# Mutating a minibinder against phosphopantetheine adenylyltransferase

The target is phosphopantetheine adenylyltransferase from an unclassified Hydrogenobaculum.

Target sequence: MSQVIYPGTFDPPHLGHLDIVKRASFIFDKVFIAIAKNPHKNPMFEADFRKNLFDKILKAENLKNVYVEIFDTTLVEYAKSKDIKLVIRGVRLFTDFEYELQISMSNYILGGIETLFMMPSQEHIHISSTIVRDLIRYKASLKGFVHPIIEKDVLLS

Starting binder: MKKEKLTREEYRKLFNEVLELTREIRKVDLKLASIANFLFAASQVWAWEHKEGAKVTREKMKEFKKILKEKKQ

Modelled complex:
């Protein structure tokens, strides 16, 4: 049985994230979306809220092999607790290639973690968490950036 | 047209072949494995969207297999 972890802040979850999740759910028997409770930068939304948003999306998309968890440990410790060594990292066309290589190599050396890079499809490659958060701050339309099921939740919060 | 996209099974097979090749590269060169992993992320999303991406992915796999043989010597 193949399993994978997709870790991130997901602040908030957006269609670029869902694109990767759908593809991973098609490939792997189980996908664990791992939400970092205390990311390096202050999140716009609390971890429980971010999890609730993703749970709504997964239910709306009928993705039965995808599970959402919150973790407050290192990625290596979380992965070990799940007995899963394969971890997805979402990348875009202009991702800092050298930085991503350093992180993936460090995770492998420190804990035997295999990093699997995945890109969003052409339709969603332009979506970033920074752009989505700006749209929320200015109360602009989120259509085409986040799943419709959570649009009101993120705007009303 | 179903022939423009891979079936689920065809995509899953290609994906696993790429993953296994990357693992073999990692046994001899961790940085090269990471580079291959990143480059295949692009060709694999193309393969997901269109079967021509699968052709390109397999062509690149052949190139990395050749490099791998050279490094093992």
């Amino acid at each position: 049985m193949s399993q994978v972890i997709y870790p991130g802040t997901f602040d908030p979850p957006h269609l670029g994230h869902l694109d990767i999740v759908k593809r991973a759910s098609f490939i792997f028997d189980k996908v664990f979306i791992a939400i970092a409770k205390n990311p390096h930068k202050n999140p716009m939304f609390e971890a429980d809220f971010r999890k609730n948003l993703f749970d709504k999306i997964l239910k709306a998309e009928n993705l039965k092999n995808v599970y959402v968890e919150i973790f407050d440990t290192t990625l290596v410790e979380y992965a070990k607790s799940k007995d899963i060594k394969l971890v997805i990292r979402g990348v875009r066309l202009f991702t800092d290639f050298e930085y991503e290589l350093q992180i993936s190599m460090s995770n492998y050396i420190l804990g035997g973690i295999e990093t699997l890079f995945m890109m969003p499809s052409q339709e969603h490659i332009h979506i970033s968490s920074t752009i989505v958060r700006d749209l929320i701050r200015y109360k602009a339309s989120l259509k085409g950036f986040v799943h419709p099921i959570i649009e009101k939740d993120v705007l009303l919060s | 047209m179903k022939k423009e996209k891979l079936t689920r099974e065809e995509y899953r097979k290609l994906f696993n072949e790429v993953l296994e090749l990357t693992r073999e590269i990692r046994k001899v060169d961790l940085k090269l494995a990471s580079i291959a992993n990143f480059l295949f992320a692009a060709s694999q999303v193309w393969a997901w969207e269109h079967k021509e991406g699968a052709k390109v992915t397999r062509e690149k796999m052949k190139e990395f297999k050749k490099i791998l043989k050279e490094k093992k010597q």

Every structure here is a model, and every effect on binding comes from computation rather than experiment.

## Step 1: R26I, A41M, W48Y

What do R26I, A41M and W48Y do together? Binder Arg26, in helix 1, touches target Tyr108 and forms a salt bridge with Glu114. In helix 2, Ala41 sits against target Phe117 and Met118, and Trp48 against target Arg23 and Phe26.

The combination is predicted to be strongly deleterious, so the starting design remains the incumbent, the best so far. No reliable complex emerges. Lost charge pairing or crowding at position 41 could be responsible.

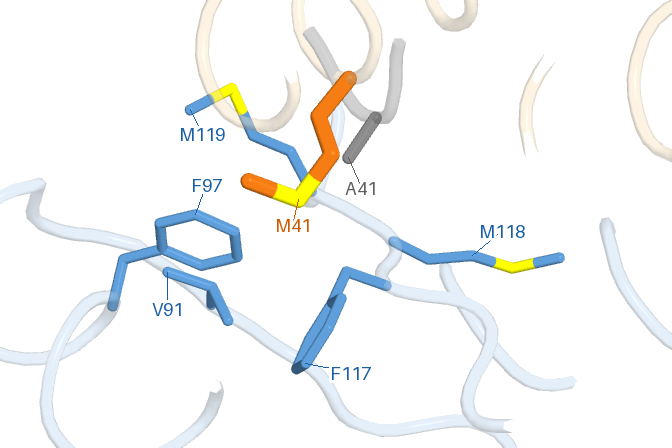
A41M near target Phe117, Met118 and Met119, with the old side chain gray, the new one orange and target residues blue. Throughout, dashed lines are the polar contacts of just the one model drawn; the description keeps to bonds found in a majority of the models.

## Step 2: R8F, R26Y, K31Y

How do three aromatics, R8F, R26Y and K31Y, fare? Binder Arg8, in helix 1, touches target Phe26 and hydrogen-bonds to its backbone. Arg26 pairs with target Glu114, and Lys31 meets target Met105.

The predicted effect is deleterious. Phe8 keeps its packing without the hydrogen bond, and Tyr31 finds no lasting partner. Tyr26 bonds to the backbone of target Thr115, which may be poor compensation for the salt bridge.

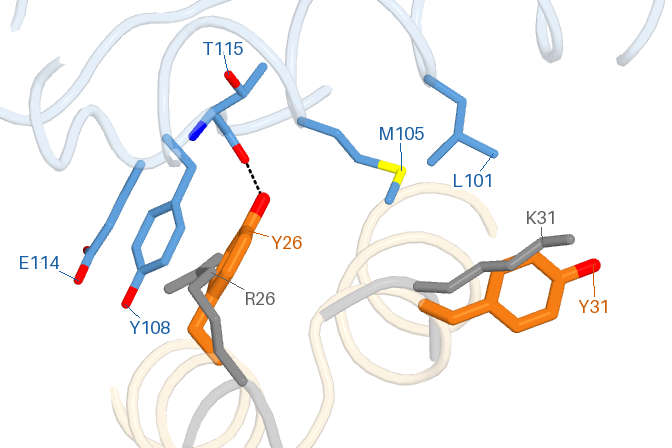
R26Y and K31Y beside target Met105, Tyr108, Glu114 and Thr115.

## Step 3: R26L

What about R26L alone? The binder's arginine offers both a long arm against target Tyr108 and a positive charge for Glu114.

This mutation is predicted to be deleterious. Leucine touches both target residues but cannot form a salt bridge, suggesting that the charge matters beyond simply filling the space.

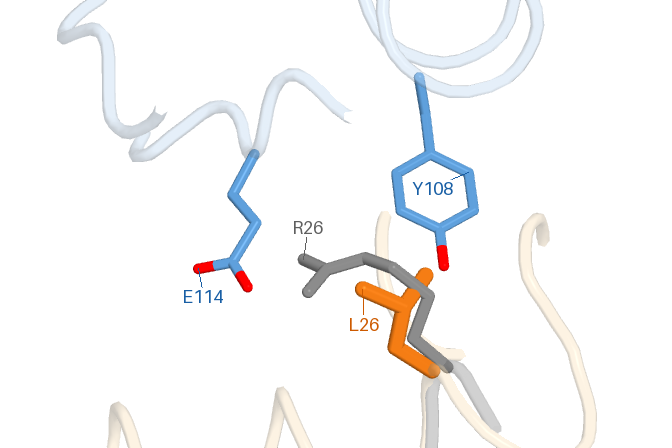
R26L with target Tyr108 and Glu114.

## Step 4: N16S, L30P, I35V

What follows from N16S, L30P and I35V? Binder Asn16 has no stable target contact. In helix 2, Leu30 lies against target Met105, Tyr108 and Ile109, and Ile35 against Phe97.

The trio is predicted to be deleterious. Ser16 stays uninvolved, Pro30 retains only Met105, and Val35 just grazes Phe97. Binder Asn37 also loses its hydrogen bond to target Thr115. Thinner hydrophobic packing is a plausible cause.

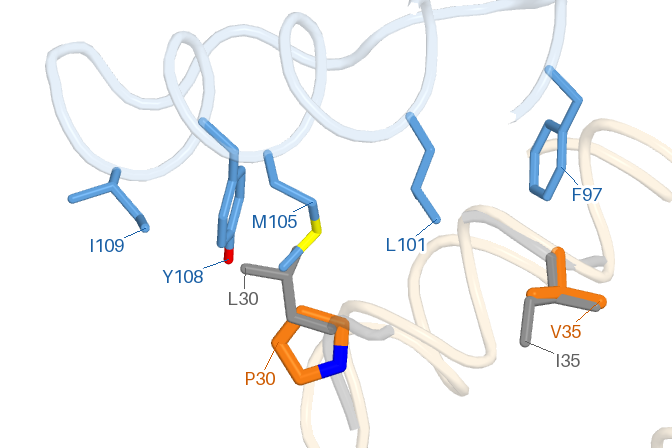
L30P and I35V facing target Phe97, Met105, Tyr108 and Ile109.

## Step 5: Y11L, R26M, F38Y

How does the interface respond to Y11L, R26M and F38Y? Binder Tyr11 rests on target Phe26 and Ile27, Arg26 pairs with Glu114, and Phe38 nestles among target Val91, Phe97 and Phe117.

The prediction is strongly deleterious, with no dependable binding pose. Removing Arg26's charge probably contributes, as might putting a hydroxyl into the greasy site around position 38.

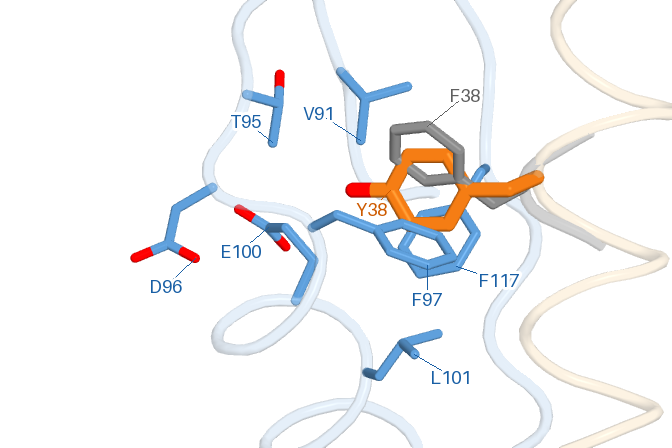
F38Y, laid onto the earlier design's pose, among target Val91, Phe97 and Phe117.

## Step 6: V45Q

What does V45Q change? Binder Val45, late in helix 2, touches target Arg23 and the loop residues Met119 and Ser121.

The mutation is predicted to be beneficial, and this design becomes the incumbent. Glutamine keeps those neighbors and adds Pro120, while binder Phe38 gains Met119. A longer, polar side chain seems to suit this partly polar edge.

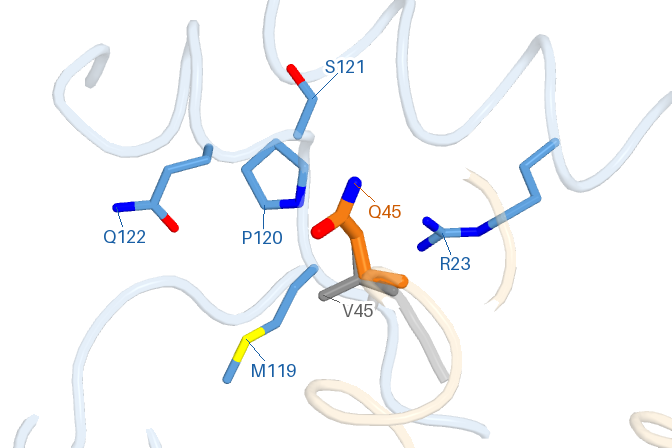
V45Q beside target Arg23, Met119, Pro120 and Ser121.

## Step 7: R8I, F15Y, W48Y

What happens with R8I, F15Y and W48Y? Binder Arg8 touches target Phe26, Phe15 lies on target Ile27, Phe28 and Leu116, and Trp48 covers target Arg23 and Phe26.

Together they are predicted to be strongly deleterious. Ile8 and Tyr48 keep their partners, but Tyr15 loses Phe28, and binder Tyr11 slips off Phe26. The new hydroxyl at 15 may fit this nonpolar patch poorly, though it is not tested alone.

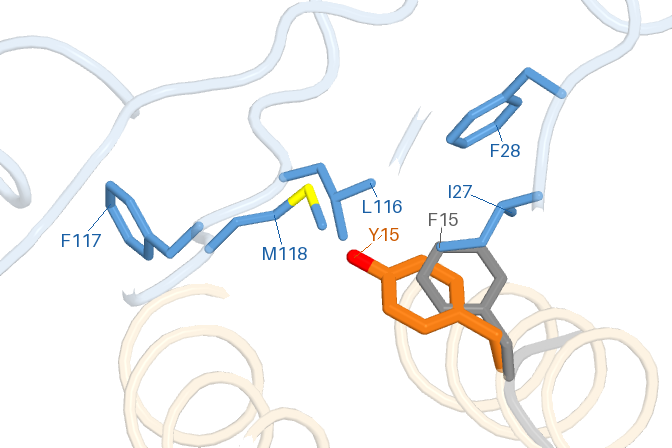
F15Y against target Ile27, Phe28 and Leu116.

## Step 8: R8A, L19Q, A42P

Where do R8A, L19Q and A42P lead? In the incumbent, Arg8 contacts target Phe26, Leu19 brushes Glu114, and Ala42 meets Met119.

The set is predicted to be deleterious. Ala8 and Pro42 hold their contacts, and Gln19 remains peripheral. However, binder Asn37 loses its backbone hydrogen bond with target Phe117, and Phe38 loses Met119, perhaps because proline distorts helix 2.

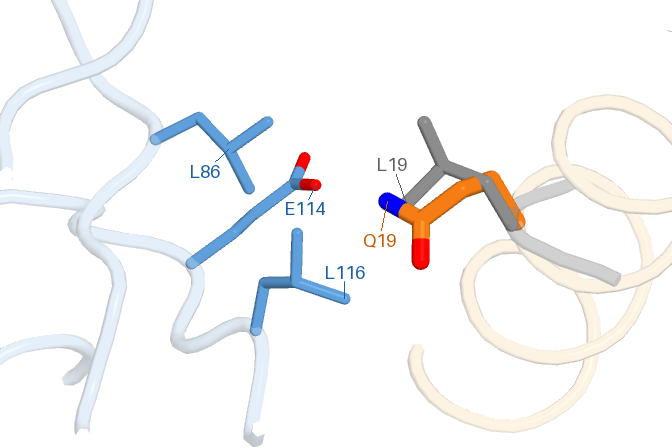
L19Q near target Leu86, Glu114 and Leu116.

## Step 9: A42P, Q45L, E49K

And A42P with Q45L and E49K? Binder Ala42 touches target Met119, Gln45 spans target Arg23 and the Met119–Ser121 loop, and Glu49, just past helix 2, skims Ser121.

Here the prediction is deleterious. Lys49 gains a salt bridge with target Glu123, but Leu45 loses Arg23 and Met119. Asn37's bond to Phe117 disappears again, consistent with strain from Pro42.

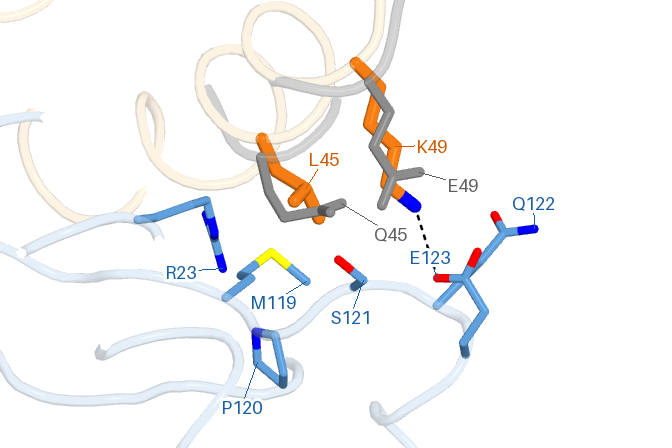
Q45L and E49K with target Arg23, Pro120, Ser121 and Glu123.

## Step 10: I35V, N37S, Q45N

What comes of shortening three side chains with I35V, N37S and Q45N? Binder Ile35 lightly touches target Phe97, Asn37 hydrogen-bonds to the backbone of target Thr115 and Phe117, and Gln45 lies along the Met119 loop.

A strongly deleterious effect is predicted. Val35 stays marginal, and Asn45 bonds to target Arg23 and the Pro120 backbone. Ser37 makes neither of asparagine's hydrogen bonds, probably because it is too short to reach.

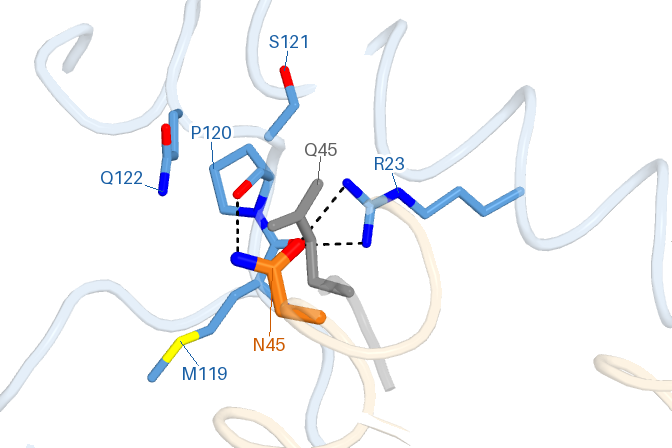
Q45N near target Arg23, Met119 and Pro120.

## Step 11: Y11F, N37I, Q45N

What if Q45N comes with Y11F and N37I? Binder Tyr11 contacts target Arg23, Phe26 and Ile27, Asn37 bonds to the target's Thr115–Phe117 strand, and Gln45 meets the loop beyond.

This is also predicted to be strongly deleterious. Phe11 keeps only Ile27, and Ile37 touches Phe117 without hydrogen bonding. Leaving the strand's polar backbone unpartnered may be costly, although Asn45, which loses Pro120 and Ser121, could share the blame.

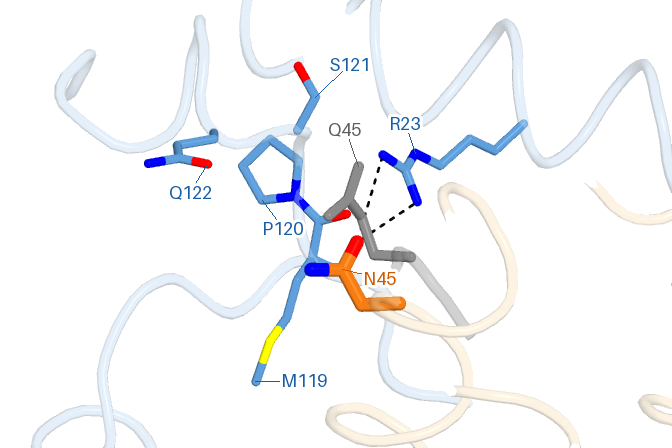
Q45N with target Arg23, Met119, Pro120 and Ser121.

## Step 12: L30K, N37P, F38L

How do L30K, N37P and F38L play out in helix 2? Binder Leu30 covers target Met105, Tyr108 and Ile109, and Asn37 bonds to the strand. Phe38 now contacts target Val91, Phe94, Phe97, Phe117 and Met119.

Their predicted effect is strongly deleterious. Lys30 disengages, Pro37 loses the hydrogen bonds, and Leu38 misses Phe94 and Met119. Binder Arg26's salt bridge vanishes too, so the damage probably has several sources.

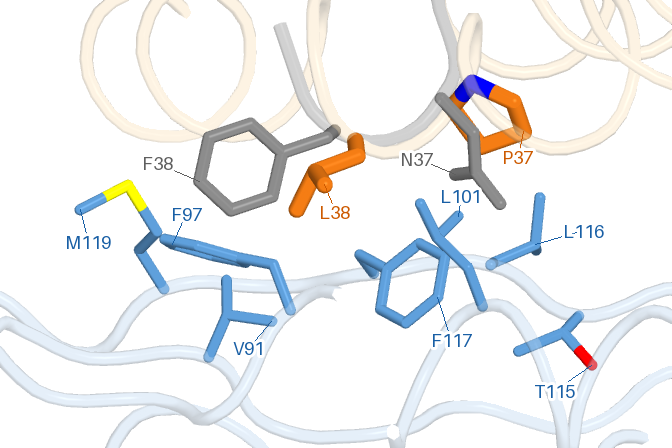
F38L and N37P near target Val91, Phe97, Thr115 and Phe117.

## Step 13: S34Y, A42G, W48Y

What about S34Y, A42G and W48Y? Binder Ser34 touches target Leu101, Ala42 meets Met119, and Trp48 rests on target Arg23 and Phe26.

The combination is predicted to be beneficial, and all three enter the incumbent. Tyr34 reaches target Leu101, Ser104, Met105 and Phe117 and hydrogen-bonds to the Ser104 backbone. Gly42 scarcely touches Met119, while Tyr48 keeps tryptophan's partners. Filling the space between the target's helix and strand is the likeliest explanation, though S34Y is not isolated.

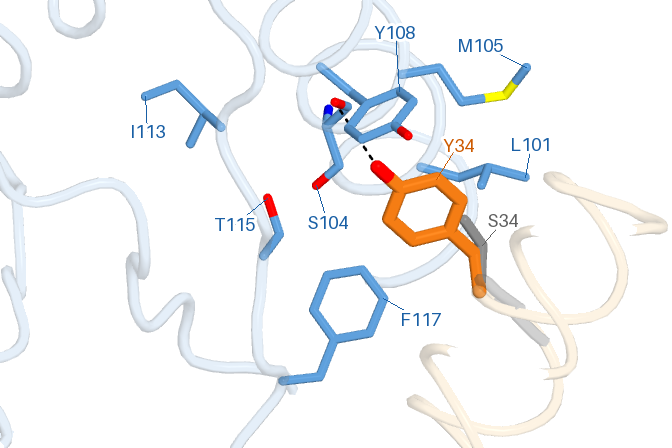
S34Y among target Leu101, Ser104, Met105 and Phe117.

## Step 14: Q45E, H50S, K65R

What do Q45E, H50S and K65R bring? Binder Gln45 now touches target Arg23, Pro120 and Ser121. Neither His50, in a loop, nor Lys65, in helix 3, has a steady target contact.

The set is predicted to be deleterious. Glu45 loses Pro120, while Ser50 and Arg65 stay off the interface. So small a change in contacts leaves the cause unclear.

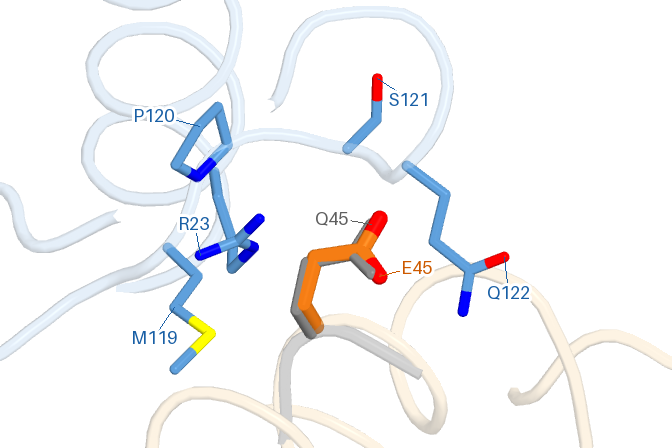
Q45E beside target Arg23, Pro120 and Ser121.

## Step 15: Q45E, H50S, M61I

What if M61I accompanies Q45E and H50S instead? Binder Met61, in helix 3, makes no lasting target contact, nor does His50. Gln45 lies between target Arg23 and the loop.

This version is predicted to be strongly deleterious. Glu45 bonds to the backbone of target Gln122 but loses Arg23 and Pro120. Binder Tyr34 and Asn37 lose their bonds to Ser104 and Thr115, respectively. Ser50 and Ile61 stay clear of the target, but might alter how the binder holds helix 2.

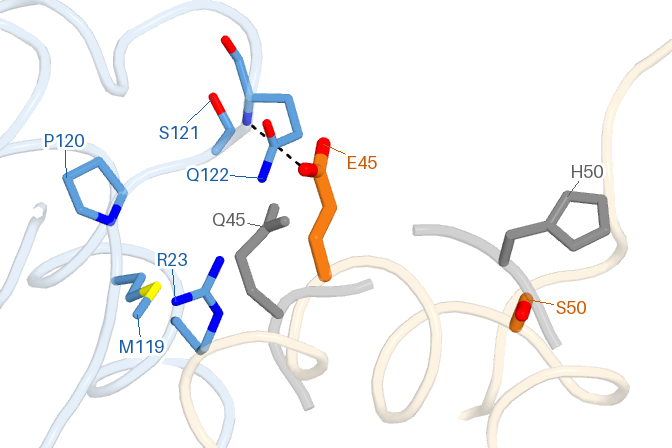
Q45E and H50S with target Arg23, Ser121 and Gln122.

## Step 16: T22I, Q44L, Q45E

How does Q45E fare alongside T22I and Q44L? Binder Thr22 in helix 1 and Gln44 in helix 2 lack steady target contacts, while Gln45 touches target Arg23, Pro120 and Ser121.

This grouping is predicted to be beneficial and becomes the incumbent. Glu45 keeps those neighbors and adds Met119. Ile22 and Leu44 do not engage the target, though they might stabilize the binder. Given steps 14 and 15, glutamate alone cannot be credited.

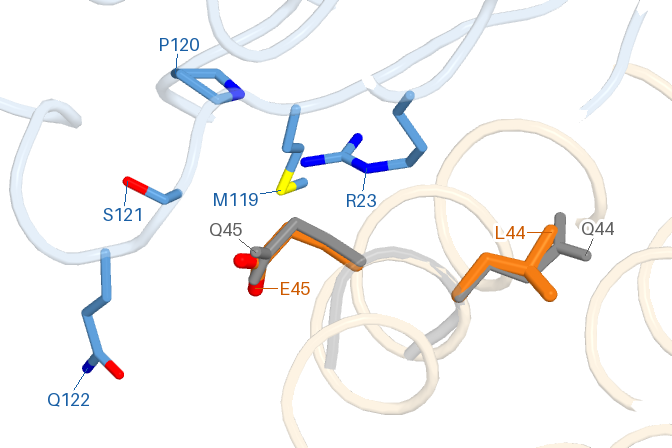
Q45E and Q44L near target Arg23, Met119, Pro120 and Ser121.

## Step 17: N37L, F38W, E45Q

What results from N37L, F38W and E45Q? Binder Asn37 bonds to the target strand, Phe38 contacts target Val91, Phe94, Phe97 and Met119, and Glu45 spans target Arg23 and the loop.

The outcome is predicted to be deleterious. Gln45 keeps the same neighbors, while Trp38 trades Phe94 and Met119 for Thr95, Glu100 and Phe117. Leu37 touches Leu116 and Phe117 but forms no hydrogen bonds, a likely cost shared by every replacement tried there.

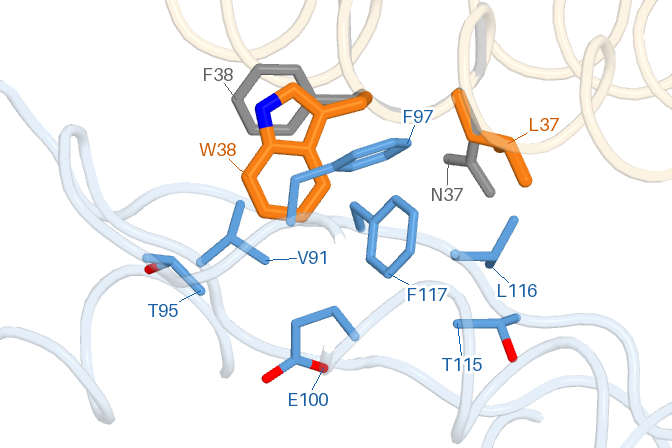
F38W and N37L with target Val91, Phe97, Leu116 and Phe117.

## Step 18: L19M

Does L19M make a difference? Binder Leu19, in helix 1, only brushes target Glu114.

The mutation is predicted to be neutral and is not kept. Methionine grazes target Leu86, Glu114 and Leu116, probably too lightly to matter. A salt bridge appears between binder Glu45 and target Arg23 without shifting the outcome.

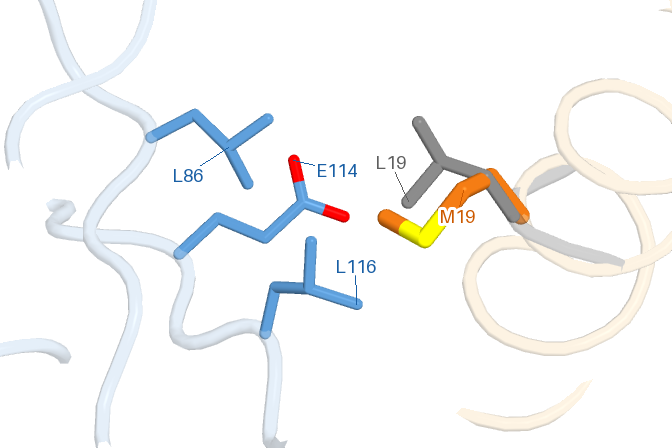
L19M near target Leu86, Glu114 and Leu116.

## What this target wants

The best design comes from step 16. It carries T22I, S34Y, A42G, Q44L, V45E and W48Y, which together are predicted to be strongly beneficial relative to the start, with a confidently modelled interface.

Final binder: MKKEKLTREEYRKLFNEVLELIREIRKVDLKLAYIANFLFAGSLEWAYEHKEGAKVTREKMKEFKKILKEKKQ

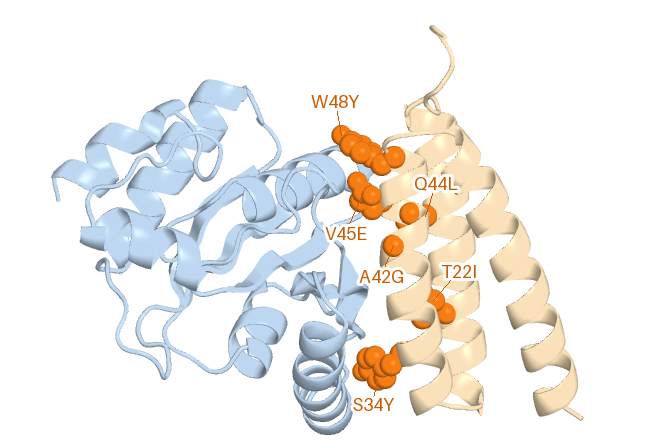
The final complex, with the target pale blue, the binder pale orange and side chains that differ from the start as orange spheres.

On binder helix 1, the predictions favor aromatics at 11 and 15 against the target's Phe26–Phe28 patch, flanked by Arg8 and Arg12, which bond to its backbone. Arg12 also pairs with target Asp29, and binder Arg23 and Arg26 with Glu114.

On helix 2, they favor leucine at 30 against target Tyr108, tyrosine at 34 between helix and strand, and asparagine at 37 for the backbone of Thr115 and Phe117. Phenylalanine at 38 fits the hydrophobic site around Phe97, with a small alanine at 41. A long polar residue, glutamine or glutamate depending on context, suits 45, and an aromatic at 48 covers target Arg23 and Phe26.

Most of these preferences are inferred from combined mutations. The predictions argue against removing the charge at 26, giving up the hydrogen bonds at 37, putting proline into helix 2, or adding polar groups at 15, 30 and 38.